Substitutions in a minibinder against a SnoaL-like protein

The target is a bacterial SnoaL-like domain-containing protein, and the sequence used here may be just one domain of it. The binding site spans helices, a short stretch of strand and nearby loops.

Target sequence: MQEQFENLLAVRAIEQNIIAIARAMDSHDWDAIHAITAEDVVADMGTGRLEGPHAITDLMRHYLERCGTTQHLIGNIVVDVSGEVATSRAYVHDSHLPPDNSSEVYFTLGDYHDRWEKRGGRWLMVERIKHNRANVGSLNKVFGL

Starting binder, 72 residues: NEEDERELRELQREYAKAERKLKRLQAQLANSGGKSEKERKELEHMIYGKRLKLQSYRLEMRAVRRRMRRKQ

Co-folded model of the target and the binder:
Amino acid sequence: MQEQFENLLAVRAIEQNIIAIARAMDSHDWDAIHAITAEDVVADMGTGRLEGPHAITDLMRHYLERCGTTQHLIGNIVVDVSGEVATSRAYVHDSHLPPDNSSEVYFTLGDYHDRWEKRGGRWLMVERIKHNRANVGSLNKVFGL
Amino acid sequence: NEEDERELRELQREYAKAERKLKRLQAQLANSGGKSEKERKELEHMIYGKRLKLQSYRLEMRAVRRRMRRKQ
């Protein structure tokens, strides 16, 4: 009973953290992302290894502050908790508009594979691997690439 | 399927061009000891941008190859 309840609380906390990171990307709230990620976090968004919260958010800031409106829509969340470690998978549909918010778009059919650890009573992200299943639209028109 | 083959060859050509540009940027970053922090950060962003293009080309080539197999 107590272990099952603790696991439910962990699942809920991790789900909320996934959502909070997505909303923070859209609102450019880099401090919110730092608060949810471990100091030793590693990530790979399909473009190479990033180490540490600031490496991740410096890159996000560079691209997300230079395009127009974005929406990182999260769904199909799966969480597996084992004691003080957990894994999760979540789909992301991450629409990005050009700087002038014109009708052009870039997005991925992405899948976040995350690892979590409970540290100091809080669930922190220690790893994020984004698997891009497809991309749609124009990197050039949205990001100038 | 001649159109698909042409598209795949064009994507492969664009991939190779982007890969060469990435290698040059990586070499510039490796030799950037005399550059300012701002200049090095700019190189890192350009490198990331080329990696995004390479990823996009890989996904597009996968889609073309899948389409070609479906027509067989």
């Amino acid at each position: 009973m107590q272990e099952q309840f603790e696991n439910l609380l962990a699942v809920r906390a991790i789900e909320q953290n996934i959502i909070a990171i997505a909303r923070a990307m859209d609102s450019h709230d880099w401090d919110a992302i730092h608060a949810i990620t471990a100091e030793d976090v590693v990530a790979d968004m399909g473009t190479g290894r990033l180490e540490g919260p600031h490496a991740i958010t410096d890159l996000m800031r560079h691209y997300l502050e230079r395009c127009g409106t974005t929406q990182h829509l999260i769904g199909n969340i799966v969480v597996d908790v084992s004691g003080e470690v957990a894994t999760s998978r979540a789909y992301v549909h991450d629409s990005h508009l050009p700087p002038d918010n014109s009708s052009e778009v870039y997005f991925t059919l992405g899948d976040y594979h995350d690892r979590w650890e409970k540290r100091g009573g809080r669930w922190l992200m220690v790893e994020r691997i984004k698997h891009n299943r497809a991309n749609v639209g124009s990197l050039n028109k949205v990001f100038g690439l | 399927n001649e159109e698909d083959e042409r598209e795949l060859r064009e994507l492969q050509r664009e991939y190779a061009k982007a890969e060469r540009k990435l290698k040059r940027l990586q070499a510039q970053l490796a030799n950037s000891g005399g550059k300012s922090e701002k200049e090095r950060k700019e190189l890192e962003h350009m490198i990331y941008g080329k990696r995004l293009k390479l990823q996009s080309y890989r996904l597009e080539m996968r889609a073309v190859r899948r389409r070609m197999r479906r027509k067989q």

The binder lays its second helix across this site. The early part of its contact face meets target Asp58, Leu59, His62 and Tyr63, the middle passes target Gly46, Thr47 and Leu145, and the far end reaches the target strand from Asn132 to Asn135. All structures and binding effects here are predicted by computation, and none was measured. Each mutant is compared with the parent sequence, meaning the best design up to that point.

G49L adds a side chain at binder Gly49, whose backbone hydrogen bonds to target Tyr63. The substitution is predicted to diminish binding greatly. The mutant cannot be placed reliably on the target, probably because the helix lies too close here to admit a leucine.

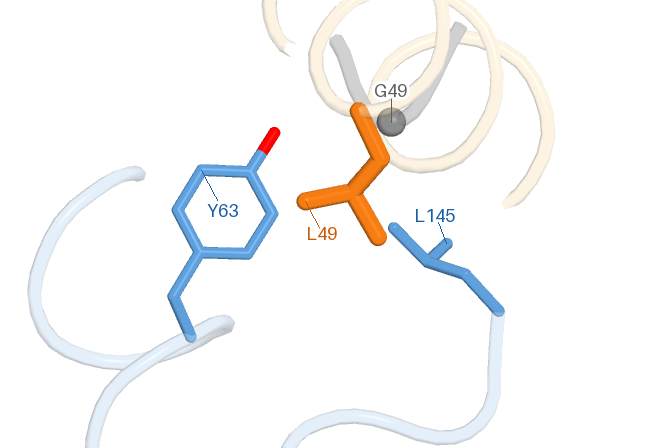
G49L near target Tyr63 and Leu145, with the old residue in gray, the new one in orange and the target's residues in blue. Each close-up shows one of several predicted models, with close polar atoms joined by dashes; the discussion ignores those that don't recur across predictions.

K53L replaces binder Lys53, which rests against target Leu145. Predicted affinity increases, and this mutant becomes the parent sequence. Leu53 contacts target Asn140, and among other shifts binder His45 gains packing with target Asp58 and Leu59 while some contacts with target Thr47 lapse. A compact, uncharged side chain may suit this partly nonpolar patch better than lysine.

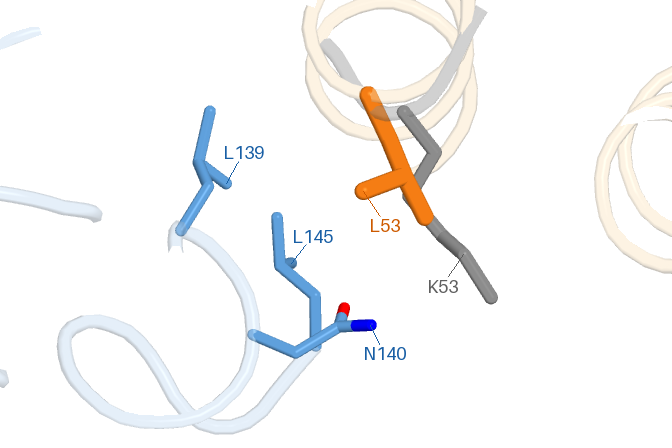
K53L with target Leu139, Asn140 and Leu145.

L59Y puts an aromatic ring at binder Leu59, which lies on target Asn132, Ala134 and Asn135. The change is computed to be highly unfavorable. No dependable binding mode emerges, suggesting that tyrosine is too bulky to fit against the strand.

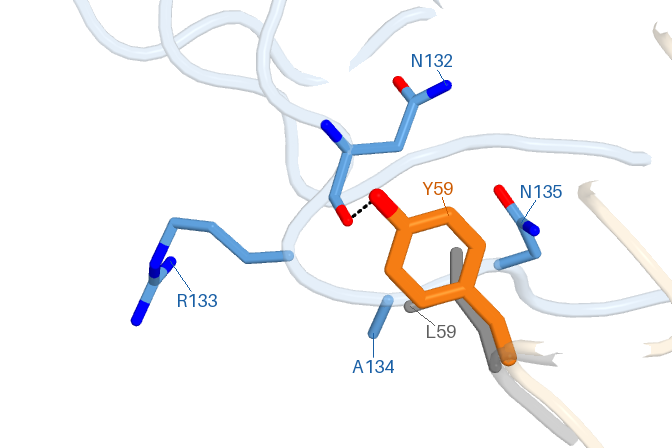
L59Y beside target Asn132 through Asn135.

L53F enlarges binder Leu53, now in contact with target Asn140. This mutant is expected to be a much weaker binder. Its position on the target is uncertain, and the rigid ring may not fit where leucine does, although both are hydrophobic.

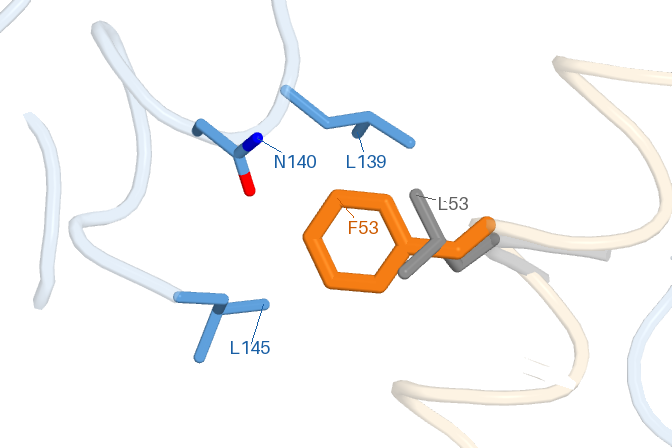
L53F with target Leu139, Asn140 and Leu145.

H45Y alters binder His45, which touches target Asp58, Leu59 and His62 and has a backbone hydrogen bond to target Tyr63. Predicted affinity is about the same, so the parent sequence stays. Tyrosine keeps all these contacts, so one ring can apparently stand in for the other, though binder Tyr57 loses its hydrogen bond to target Asn140.

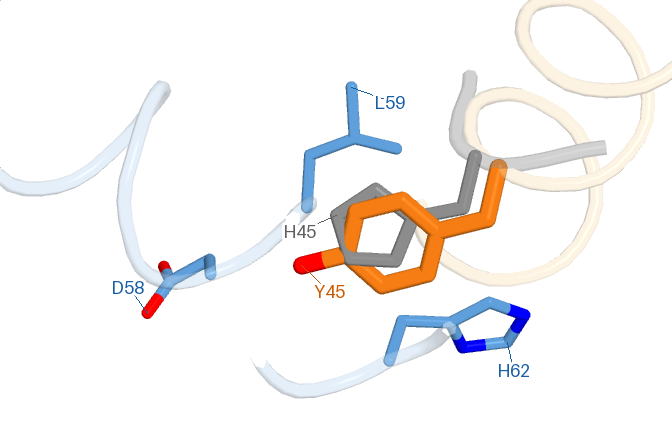
H45Y facing target Asp58, Leu59 and His62.

L59N swaps binder Leu59, on the target strand, for a polar residue of similar size. Predicted affinity decreases sharply. The complex cannot be modelled with confidence, perhaps because burying an amide costs hydration that the strand does not repay.

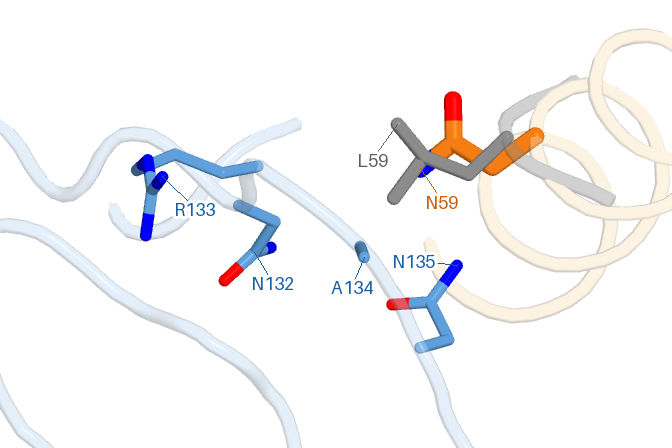
L59N beside target Asn132 through Asn135.

K41Y+Y48V changes binder Lys41, which forms a salt bridge with target Asp58, and binder Tyr48, which covers target Thr47, Leu50 and Leu59 and hydrogen bonds to the backbone of target Arg49. The pair is inferior by the score. Tyr41 only grazes Asp58, while Val48 touches target Thr47, Leu59 and Tyr63 without the hydrogen bond. Binder His45 also loses some packing. The missing polar contacts may matter, but neither substitution can be blamed alone.

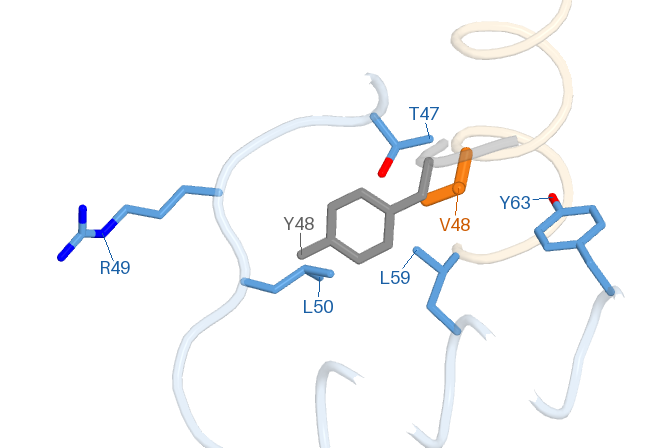
Y48V among target Thr47, Arg49, Leu50, Leu59 and Tyr63.

L59M keeps a nonpolar side chain where binder Leu59 meets target Asn132, Ala134 and Asn135. It is predicted to diminish binding severely. No convincing arrangement of the two chains results, which suggests that leucine's branched shape matters as well as its hydrophobicity.

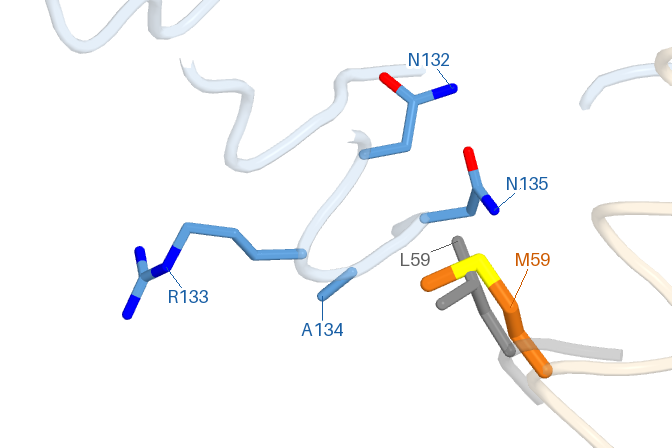
L59M beside target Asn132 through Asn135.

K41N removes the charge that pairs binder Lys41 with target Asp58. The effect is computed to be roughly neutral, and the substitution is not carried forward. Asn41 has no lasting contact with the target, so the salt bridge seems to add little, as is common for ion pairs exposed to water.

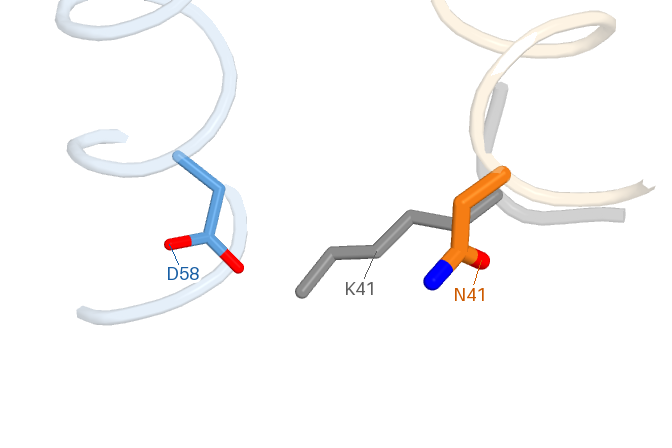
K41N opposite target Asp58.

Y48V+K50I replaces binder Tyr48, with its contacts to target Thr47, Arg49, Leu50 and Leu59, and binder Lys50, which just brushes target Leu145. The result is expected to be a weaker binder. Val48 retains only Thr47 and Leu59, and Ile50 finds no steady partner. As in the other Y48V mutant, binder His45 loses packing and binder Leu52 loses its backbone hydrogen bond to target Gly46. This casts suspicion on valine without isolating its effect.

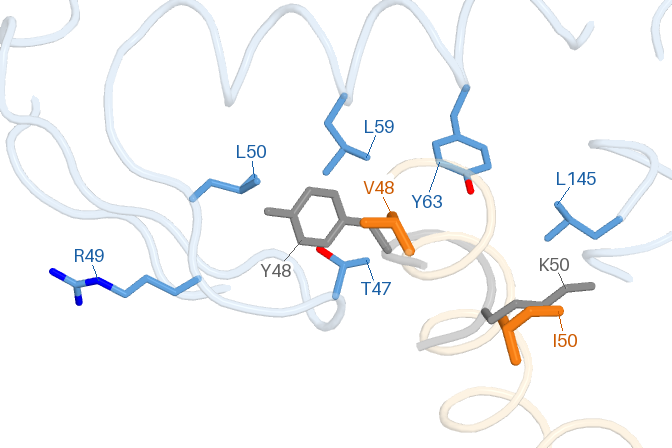
Y48V+K50I with target Thr47, Arg49, Leu50, Leu59, Tyr63 and Leu145.

Y57S shortens binder Tyr57, a hydrogen bond partner of target Asn140. The substitution is computed to be unfavorable. Serine makes no stable target contact, presumably because its hydroxyl cannot reach as far. Binder Ser56 also takes over from Glu60 in bonding to target Asn135, and binder His45 loses some packing, so the cost may be spread along the helix.

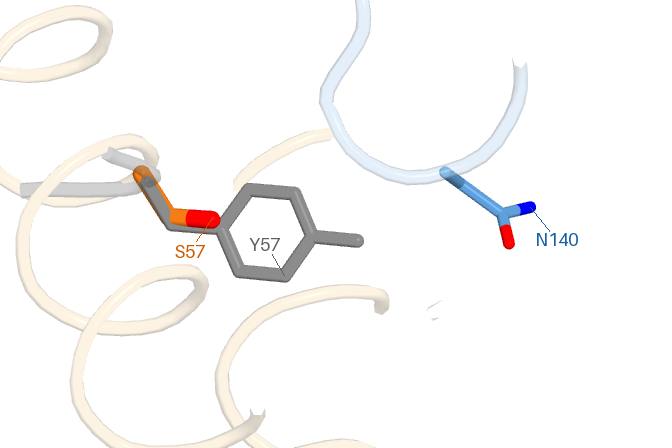
Y57S near target Asn140.

K41Y+R51Q removes two positive charges from the binder, Lys41 at target Asp58 and Arg51 against target Thr47. By the score, this mutant is far inferior. It has no trustworthy bound structure, so contacts cannot explain the drop or assign it to either substitution.

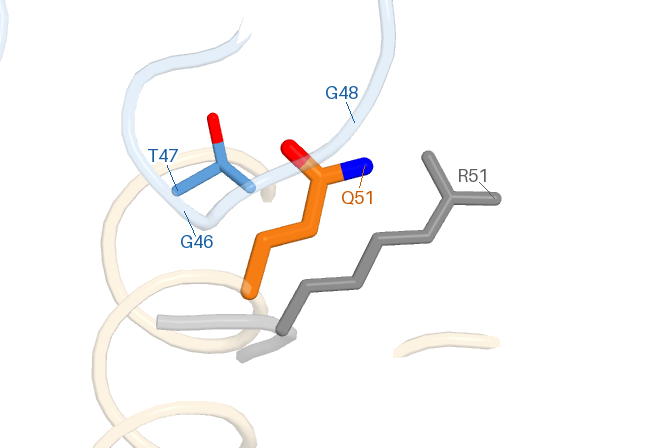
R51Q beside target Gly46, Thr47 and Gly48.

L59H sets an imidazole ring where binder Leu59 covers target Asn132, Ala134 and Asn135. Predicted affinity decreases steeply. The binder's placement becomes unreliable, as with tyrosine, asparagine and methionine, and this spot appears to need both the shape and the nonpolar surface of leucine.

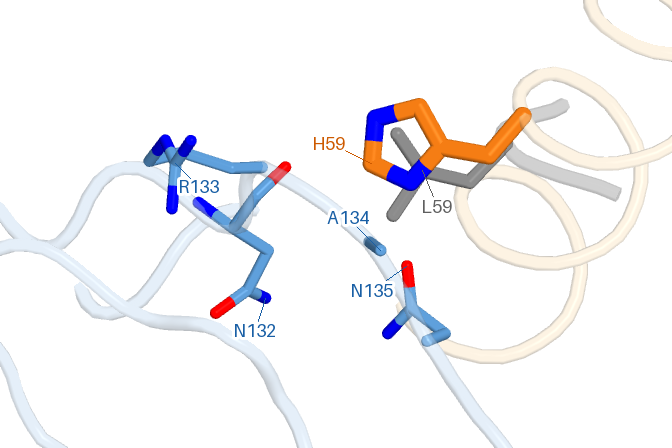
L59H beside target Asn132 through Asn135.

K50Y exchanges binder Lys50, in marginal contact with target Leu145, for an aromatic residue. It is predicted to boost binding and joins K53L in the parent sequence. Tyr50 settles against Leu145, as do binder Met46 and Leu53. This small hydrophobic cluster plausibly outweighs the hydrogen bonds lost from binder Gly49 to target Tyr63 and from binder Tyr57 to target Asn140.

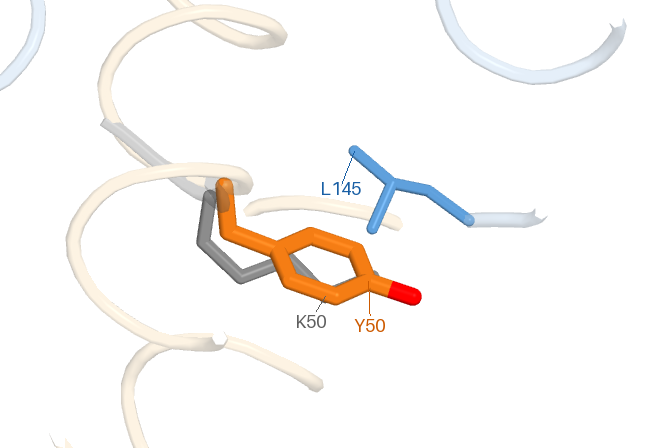
K50Y next to target Leu145.

R51A trims binder Arg51, which leans on target Thr47. Predicted binding is essentially unchanged, and the parent sequence keeps arginine. Alanine still touches Thr47, suggesting that the contact needs only the base of the side chain. Loss of this charge alone is therefore unlikely to explain the K41Y+R51Q result.

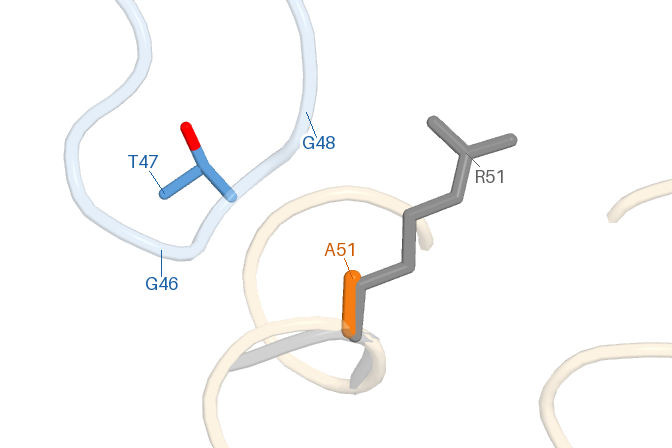
R51A beside target Gly46, Thr47 and Gly48.

M46W introduces a large ring at binder Met46, one of the residues around target Leu145. Predicted affinity decreases. Tryptophan keeps Leu145 and also reaches target His62 and Arg66. Binder Gly49 regains its bond to target Tyr63, while binder Leu52 loses packing against target Gly46. These contacts do not clearly account for the decline.

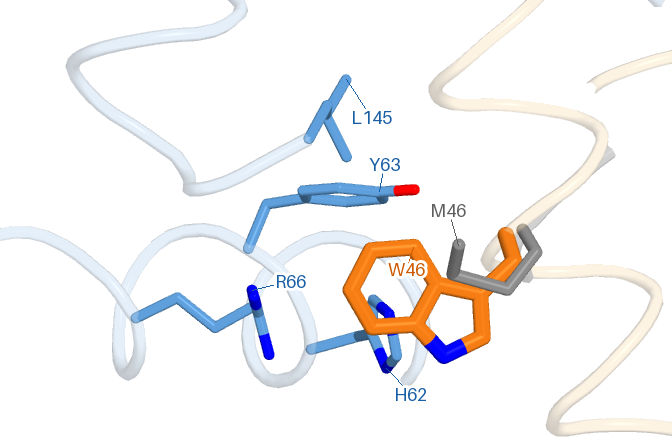
M46W with target His62, Tyr63, Arg66 and Leu145.

H45D places an acidic residue at binder His45, which sits against target Asp58, Leu59 and His62. The change is computed to be strongly unfavorable. Asp45 keeps Leu59 and His62 but no longer touches Asp58, and repulsion between the two carboxylates is a likely cause. Elsewhere, binder Tyr48 gains hydrogen bonds to the backbone of target Met45 and Gly48, and binder Leu52 loses target Leu139.

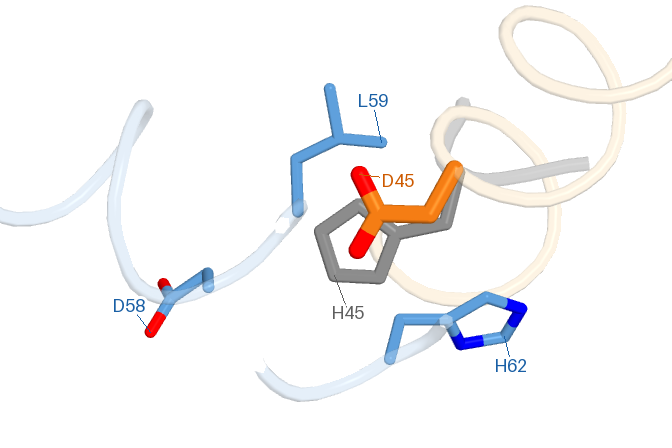
H45D facing target Asp58, Leu59 and His62.

M46V puts a shorter, branched residue where binder Met46 contacts target Leu145. The mutant is about level with the parent sequence by the score and is not kept. Val46 gives up Leu145 and only skims target His62 and Tyr63, so the methionine contact appears dispensable.

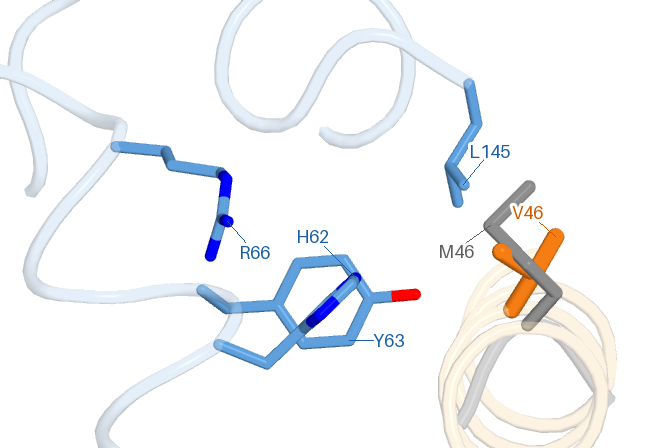
M46V with target His62, Tyr63, Arg66 and Leu145.

H45I+Y48A changes binder His45, against target Asp58, Leu59 and His62, and binder Tyr48, which contacts target Thr47, Gly48, Leu50 and Leu59 and bonds to the backbone of target Arg49. The pair is superior by the score and becomes the parent sequence. Ile45 keeps the histidine's contacts and adds packing against target Tyr63, while Ala48 still touches target Thr47 and Leu59. Binder Leu59 picks up packing with target Asn135, and binder Met46 leaves target Leu145. A nonpolar residue at 45 with a small neighbor at 48 may let the helix seat better, though their separate contributions are unknown.

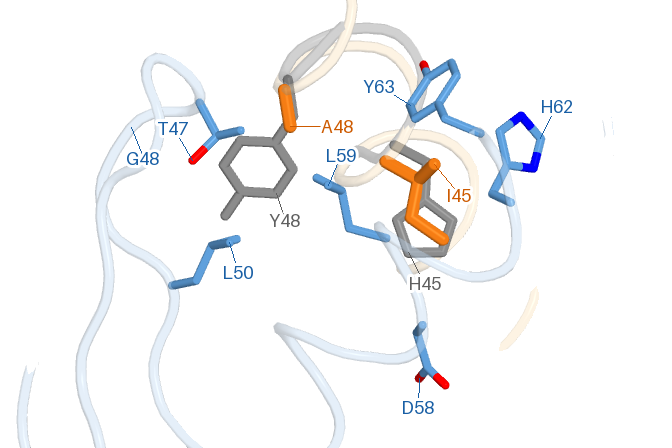
H45I+Y48A among target Thr47, Gly48, Leu50, Asp58, Leu59, His62 and Tyr63.

The best design overall carries H45I+Y48A+K50Y+K53L. It is expected to be a much stronger binder than the starting design, and its interface is modelled with confidence.

Final binder sequence: NEEDERELRELQREYAKAERKLKRLQAQLANSGGKSEKERKELEIMIAGYRLLLQSYRLEMRAVRRRMRRKQ

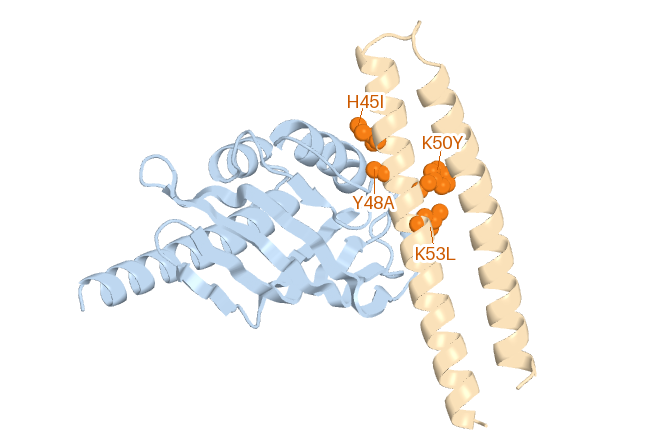
The final complex, with the target in pale blue, the binder in pale orange and the side chains that differ from the start as orange spheres.

The predictions favor a helix with closely fitting, largely nonpolar side chains at three patches. Binder Leu59 lies on target Asn132, Ala134 and Asn135, where no tested replacement is tolerated. Binder Tyr50 and Leu53 gather around target Leu145, with Leu53 also reaching target Leu139 and Asn140. Binder Ile45, accompanied by Ala48, covers the target helix from Asp58 to Tyr63. Hydrogen bonds complete the interface, from the backbone of binder Leu52 to target Gly46 and from binder Gln55 and Glu60 to target Asn132 and Asn135, respectively, though these positions are not varied.

The predictions also favor keeping binder Gly49 over leucine and Tyr57 over serine, whereas binder positions 41, 46 and 51 each accept a smaller residue with little effect. They argue against phenylalanine at 53, tryptophan at 46 and a negative charge at 45 beside target Asp58, and against the tested pairs containing Y48V or K41Y.